# A nanobody against the helical surface of a DUF7079 protein

The binder covers a mostly helical surface of a DUF7079 domain-containing protein from Flavobacteriales, where hydrophobic side chains lie among acidic and polar ones. Every structure and outcome here is a computer prediction, and none is an experimental measurement.

Target sequence: MKEEINIKERKPIWIVLSEFYLDTELQEHDFRYIAKIIINSPYSLEKVKEINVFEVFPVLQSNLLSVAGEWAGFNEEWLITEILSSLQNRNKLQELNIKAQFKIHKWMQKDYWEKIEQIYDQIKSGYH

Starting nanobody: EVQLVESGGGLVQAGGSLRLSCVASGITISNNYMAWYRQPPGNERDWVATISDEGASYADSVKGRFTVSRDNAKNTLYLQMNSLEPEDTATYYCWDANRRIWGQGTLVTVSS

A model of the two together, with the target as the first chain:
């Protein structure tokens, strides 16, 4: 295990990132909510992107065909325990494979991240 | 020296019940996300149930038949399994998600 994870801090991030993997298209109010959760978290935007790639994507994208997303979201207890289970004994080869798999899918999330980042930057600028 | 040790597995007839225990040593589990997973013979490990401070959640295949609980004084996680079916045959594992520790497993065999 490489990183200690504070589950209470990480949980809101995992939950909002899981919305990228639901069958419904995200809307402006979703992007605003996600941006606010990220801003109110202890994580930088860049760290949250890493959490998406290495923690959420491997669990939810690999299950896409078998996961019938409902819009109460994924079961939170399942998500938390499954993400942490998937991180067990993660090595550098697995990380490289995950990056390669994510590169194939990265463009599908590009629009979502552009919208989230715009809102994130607007909120950050207003708080100077 | 941190361990999770499962016990209570065995051979049981379909329709029967078993209670699995997972005793933790070297850590305190009382506020952790604790889970049961199972691995059927020749298959991948599947989530069964999770318990946390916020409550318990179950896989659809076991809901209504299995109950996860814990006894903080004994530092022990339980899985009560009722109305067992042959499809419940698996090695059952205790998982402490906070510490990222697996137990060694206990075998449950359900015969028809």
């Amino acid at each position: 295990m490489k990183e200690e994870i504070n589950i209470k801090e990480r949980k809101p991030i995992w939950i909002v990132l899981s919305e990228f993997y639901l069958d419904t298209e995200l809307q402006e109010h979703d992007f605003r909510y996600i941006a606010k959760i990220i801003i109110n978290s202890p994580y930088s935007l860049e760290k949250v992107k890493e959490i998406n790639v290495f923690e959420v994507f491997p669990v939810l994208q690999s299950n896409l065909l078998s996961v019938a997303g409902e819009w109460a979201g994924f079961n939170e207890e399942w998500l938390i325990t499954e993400i942490l289970s998937s991180l067990q004994n993660r090595n550098k080869l697995q990380e490289l494979n995950i990056k390669a798999q994510f590169k194939i899918h990265k463009w599908m999330q590009k629009d979502y991240w552009e919208k989230i980042e715009q809102i994130y930057d607007q909120i950050k600028s207003g708080y100077h | 020296e941190v361990q999770l040790v499962e016990s209570g597995g065995g051979l049981v007839q379909a329709g029967g019940s078993l209670r699995l225990s997972c005793v933790a040593s070297g850590i305190t589990i009382s506020n952790n996300y604790m889970a049961w997973y199972r691995q059927p013979p020749g298959n991948e490990r599947d989530w069964v149930a999770t318990i946390s401070d916020e409550g318990a959640s179950y896989a659809d295949s076991v809901k209504g038949r299995f109950t996860v609980s814990r006894d903080n004084a004994k530092n022990t996680l339980y899985l009560q399994m009722n109305s067992l079916e042959p499809e419940d045959t698996a090695t059952y594992y205790c998982w402490d998600a906070n510490r990222r520790i697996w137990g060694q497993g206990t075998l449950v065999t359900v015969s028809s």

Numbering runs sequentially along each chain, not by an antibody scheme. The nanobody's three CDR loops and part of its framework meet the target's helical stretch from E77 to Q88, along with I7 and K11 near the N-terminus. Each round mutates the baseline, the best design so far.

## Loop contacts around the target's helices

Round 1 makes N98->I in CDR3, where the asparagine rests against target I7. The mutant is likely a far poorer binder than the baseline. No reliable pose emerges. Isoleucine looks like a natural partner for I7, but its branched, nonpolar side chain may not suit the loop's shape.

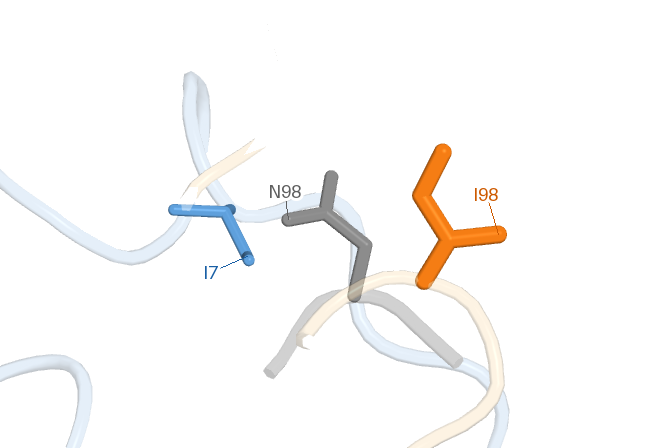
N98->I overlaid on the earlier pose near target I7, with the old side chain gray, the new one orange and target residues blue. Dashes in these pictures mark polar contacts in a single prediction; some don't hold up in repeat predictions, and the text doesn't count them.

Round 2 tries S57->N in CDR2, replacing a serine that hydrogen-bonds to target E77. With it in place, the nanobody plausibly binds much worse. Its placement becomes uncertain. Asparagine can also donate a hydrogen bond, so its longer reach may be the problem.

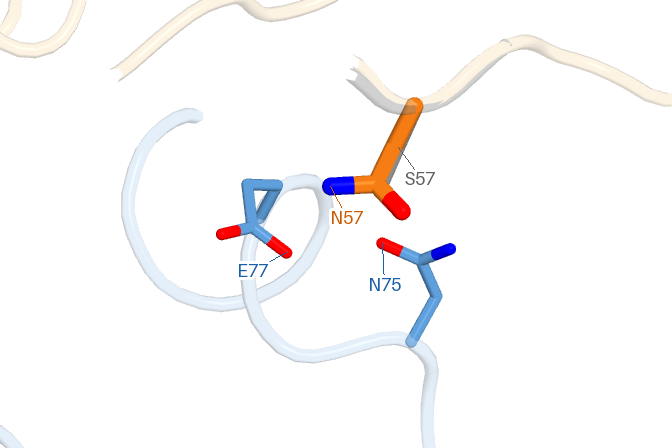
S57->N overlaid on the earlier pose beside target N75 and E77.

Round 3 introduces R100->L in CDR3. The arginine lies against target M1 and L84, and its backbone hydrogen-bonds to Q88. Relative to the baseline, the mutation seems to strongly disfavor complex formation. There is no dependable pose to inspect, but leucine may lack the length and polar tip that suit this edge of the site.

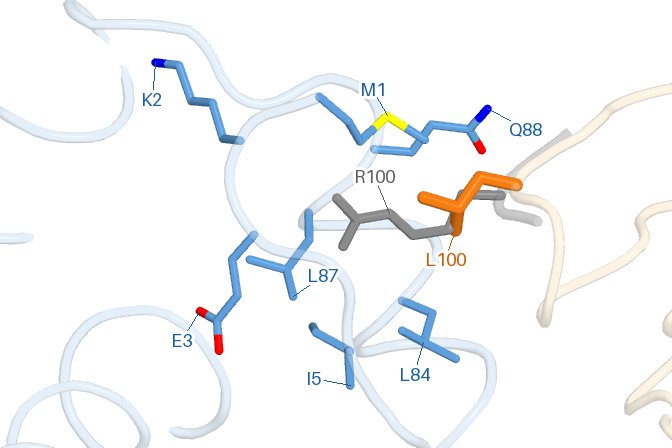
R100->L with target residues including M1, L84 and Q88.

In round 4, E54->D shortens a CDR2 glutamate that forms a salt bridge with target K11 and sits near the like charges of E76 and E77. It likely has no real effect on binding, and the baseline stays. Aspartate keeps the salt bridge and remains near E77 but not E76, while binder R100 loses contact with target L84. The preserved charge may explain the tie.

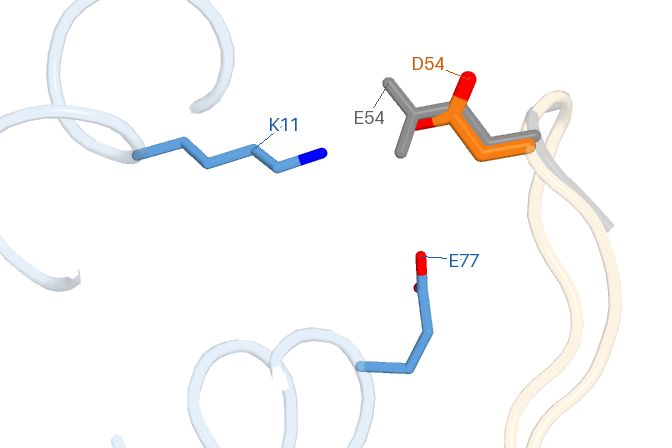
E54->D beside target K11 and E77.

Round 5 makes A97->F in CDR3, where the alanine sits against target T81 and L84. The predicted effect on binding is strongly negative. The complex has no trustworthy arrangement, perhaps because a phenyl ring cannot fit where a methyl group already meets the helix.

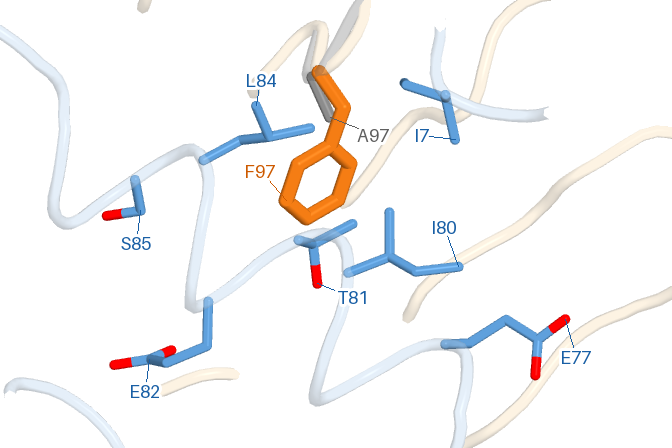
A97->F overlaid on the earlier pose among target residues including I80, T81 and L84.

Round 6 tries A97->Y at the same contact with target T81 and L84. This is likely a much weaker binder than the baseline. Again no pose is reliable. A hydroxyl does not rescue the ring, which suggests that bulk is the obstacle.

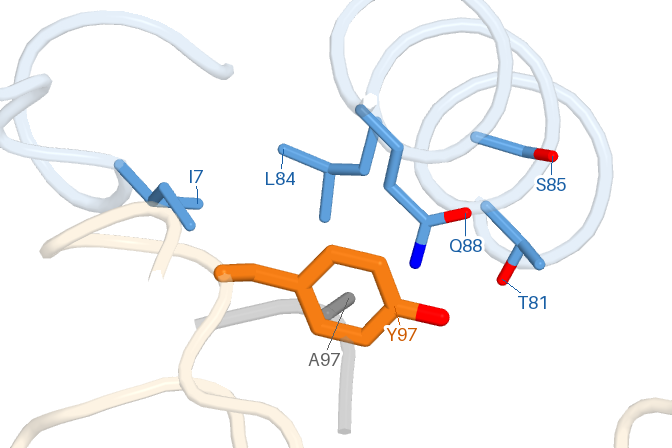
A97->Y with target residues including T81, L84 and S85.

Round 7 turns to CDR1 with Y33->H, replacing a tyrosine that leans on target I7 and I80. The mutant plausibly binds far worse. It has no well-defined position on the target. The smaller, more polar histidine probably covers the two isoleucines less well.

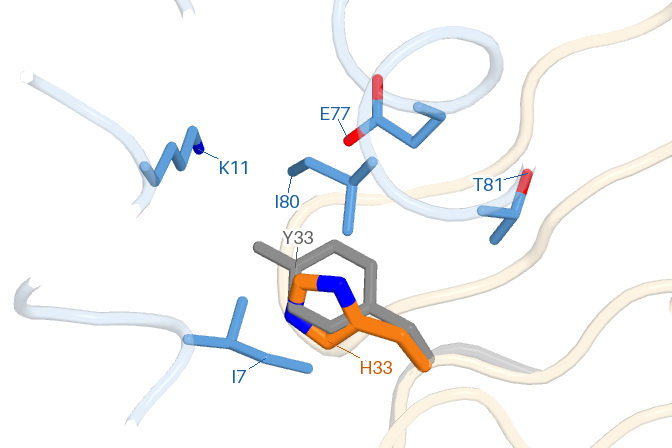
Y33->H overlaid on the earlier pose near target I7, K11 and I80.

Round 8 makes S52->T in CDR2, where the serine only grazes target E77. The mutation seems to leave complex formation about unchanged and is not kept. Threonine also just brushes E77, and binder E54 is no longer close to target E76 and E77. An added methyl group appears tolerable here.

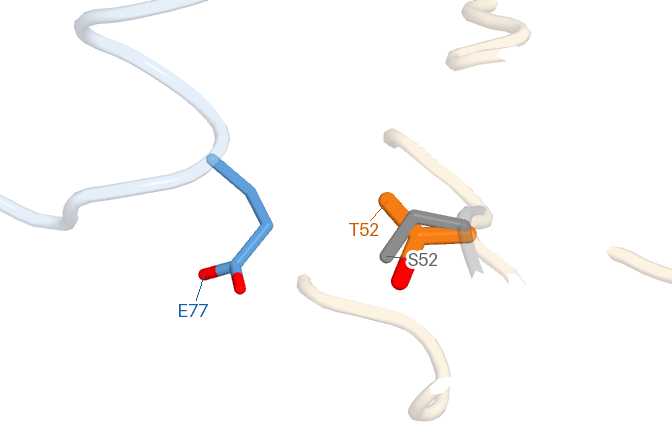
S52->T beside target E77.

## CDR3 and the target's N-terminus

Round 9 introduces R99->N at a CDR3 position with no consistent target contact. The prediction is that it enhances binding, and it enters the baseline. The asparagine makes only a glancing contact with target K2, too little to explain the gain. Removing a positive charge near that lysine, or changing the loop's preferred shape, might contribute.

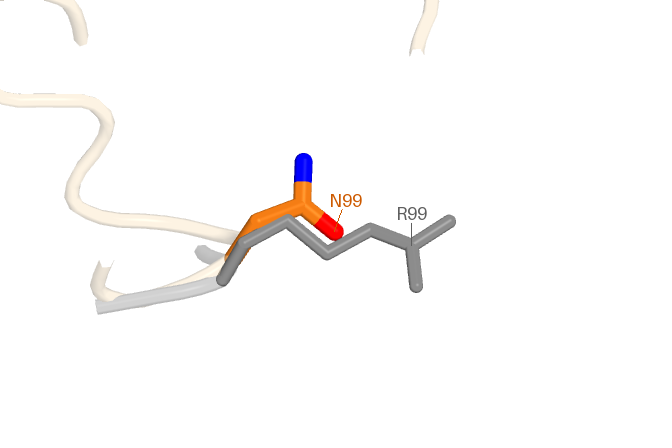
R99->N, with no target residue close enough to be drawn.

Round 10 makes R100->L on the N99 baseline. Here the arginine lies against target K2 despite their like charges, hydrogen-bonds to the backbone of E3, and bonds to Q88 through its own backbone. The expected effect on binding is negative, and R100 stays.

Leucine keeps the backbone bond and rests on Q88, but loses K2 and E3. Binder Y37 and W95 both lose their hydrogen bonds to the backbone of target T81. Y37 gains packing on E82, while W95 gains packing on T81 and trades its packing on Q88 for a hydrogen bond. Arginine's reach toward the N-terminus may help keep the nanobody seated on the helix.

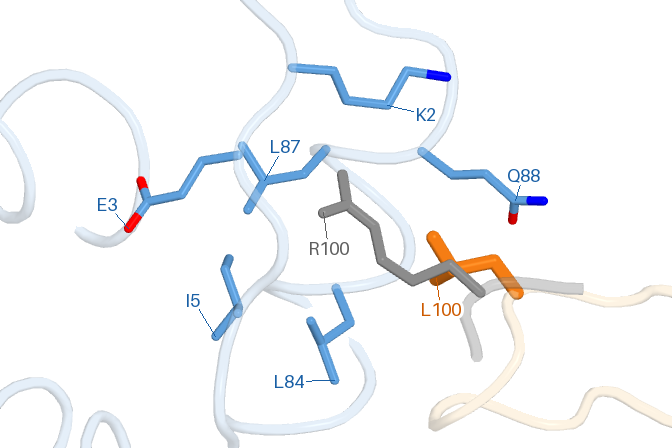
R100->L with target residues including K2, E3 and Q88.

## Around target E77, T81 and I7

Round 11 tries S57->P in CDR2, where the serine now hydrogen-bonds to target N75 and E77. The mutant is likely a better binder and becomes the baseline. Proline gives up both bonds and nestles against the same two residues, while binder R100 gains another hydrogen bond to target Q88. Together with the asparagine result, this suggests that compact fit matters more here than hydrogen bonding. Proline may also stiffen the backbone.

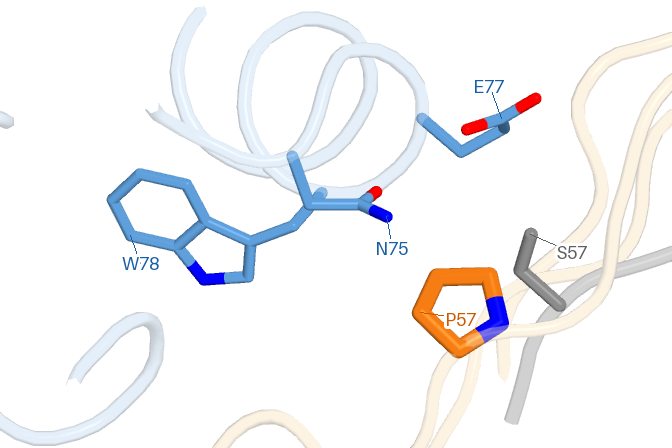
S57->P beside target N75, E77 and W78.

Round 12 makes S52->H, replacing a serine that hydrogen-bonds to target E77 in this baseline. With histidine, the nanobody plausibly binds much worse. No convincing pose remains. Since threonine is tolerated earlier, the position probably has room for a small hydroxyl-bearing side chain but not a ring.

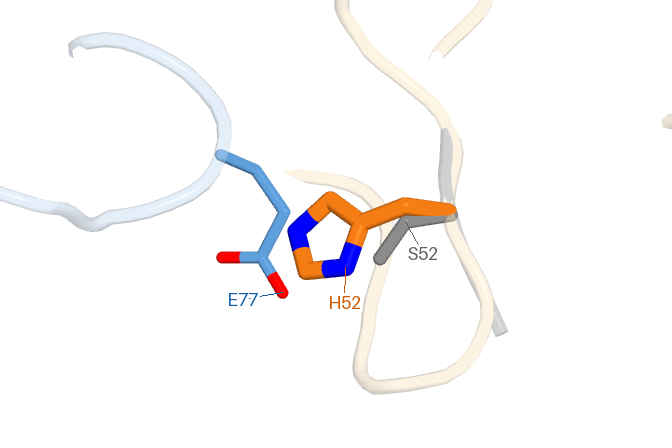
S52->H overlaid on the earlier pose beside target E77.

Round 13 introduces A97->L in CDR3, where alanine still touches target T81 and L84. It seems to sharply disfavor complex formation. The binder cannot be placed with confidence. Leucine fares like the two aromatics, pointing to a shortage of space even for a flexible hydrophobic group.

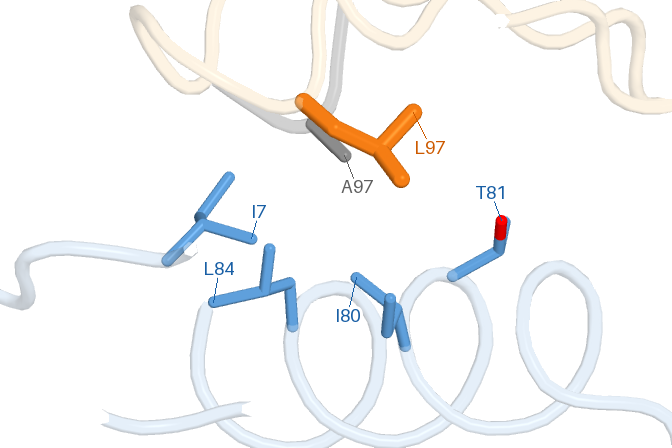
A97->L among target I7, I80, T81 and L84.

Round 14 reverses a CDR2 charge with E54->K. In this baseline the glutamate just skims target E77 and has no salt bridge. The mutation likely makes little difference to binding and is not carried forward. Lysine sits near the like charge of target K11 without apparent cost, suggesting that position 54 contributes little.

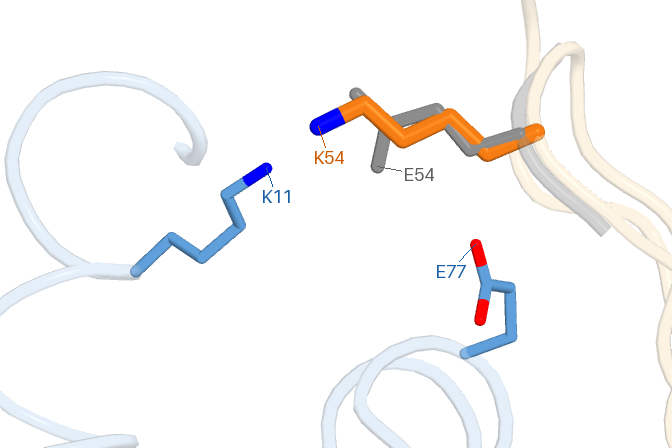
E54->K beside target K11 and E77.

Round 15 makes G55->Q in CDR2, where the glycine makes only slight contact with target E77. The predicted effect on binding is neutral, so glycine stays. Glutamine hydrogen-bonds to target N75 and lies against E77, and binder S52 also gains packing on E77. The cost of ordering a flexible side chain may offset these new contacts.

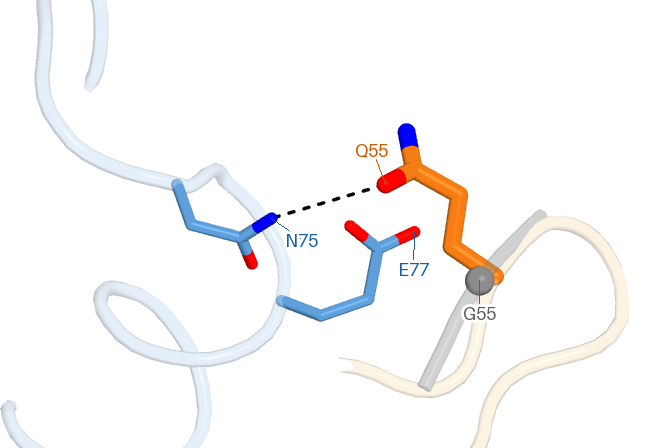
G55->Q beside target N75 and E77.

Round 16 tries N98->Y in CDR3, with the asparagine still resting on target I7. This is likely a far poorer binder than the baseline. Tyrosine hardly reaches I7, binder A97 loses target T81 and L84, and binder W95 loses its bond to the T81 backbone. As may also be true of isoleucine, a bulkier, more hydrophobic residue seems to unsettle the loop.

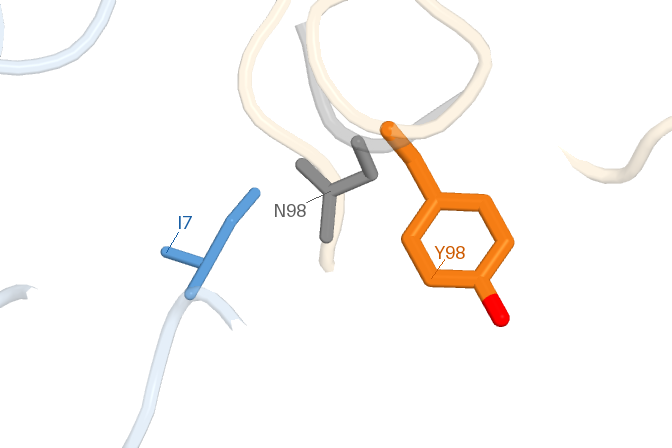
N98->Y near target I7.

## What the target wants

The best design carries R99->N and S57->P. It is predicted to bind far better than the starting nanobody, with moderate confidence in the modelled interface.

Final nanobody: EVQLVESGGGLVQAGGSLRLSCVASGITISNNYMAWYRQPPGNERDWVATISDEGAPYADSVKGRFTVSRDNAKNTLYLQMNSLEPEDTATYYCWDANNRIWGQGTLVTVSS

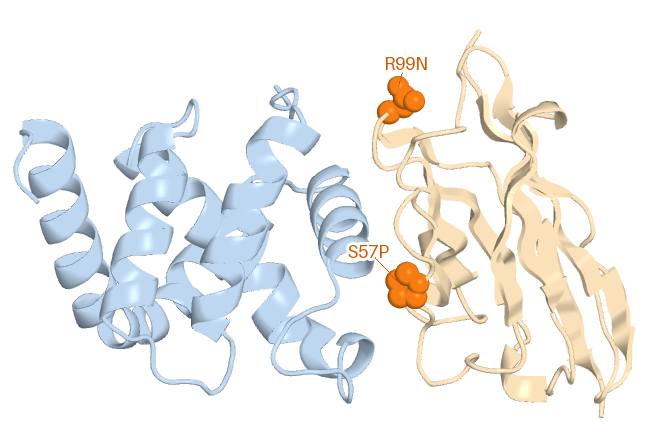
The final complex, with the target pale blue, the binder pale orange and the side chains that differ from the start as orange spheres.

The predictions favor a close fit against the target helix around T81. Binder A35, T50 and A97 pack against that residue, and Y37 and W95 hydrogen-bond to its backbone. Y37 also bonds to target E82 and S85, while binder W47, W95 and W102 cover target W78, L84, S85 and Q88. Of these binder positions only 97 is varied, and it favors alanine over every larger residue tried.

Around that core, the predictions favor tyrosine at binder position 33, covering target I7 and I80 and bonding to K11. In CDR3 they favor modest, polar asparagines at 98 and 99, and a long arginine at 100 that bonds to target E3 and Q88. Facing target N75 and E77, they favor serine or threonine at 52 and a compact proline at 57. Positions 54 and 55 tolerate the mutations tried, without a predicted gain.

The mutations to avoid, on these predictions, are added bulk at 97 or 98, histidine at 33 or 52, asparagine at 57 and leucine at 100. A hydrophobic neighbor on this target does not mean there is room for a larger side chain.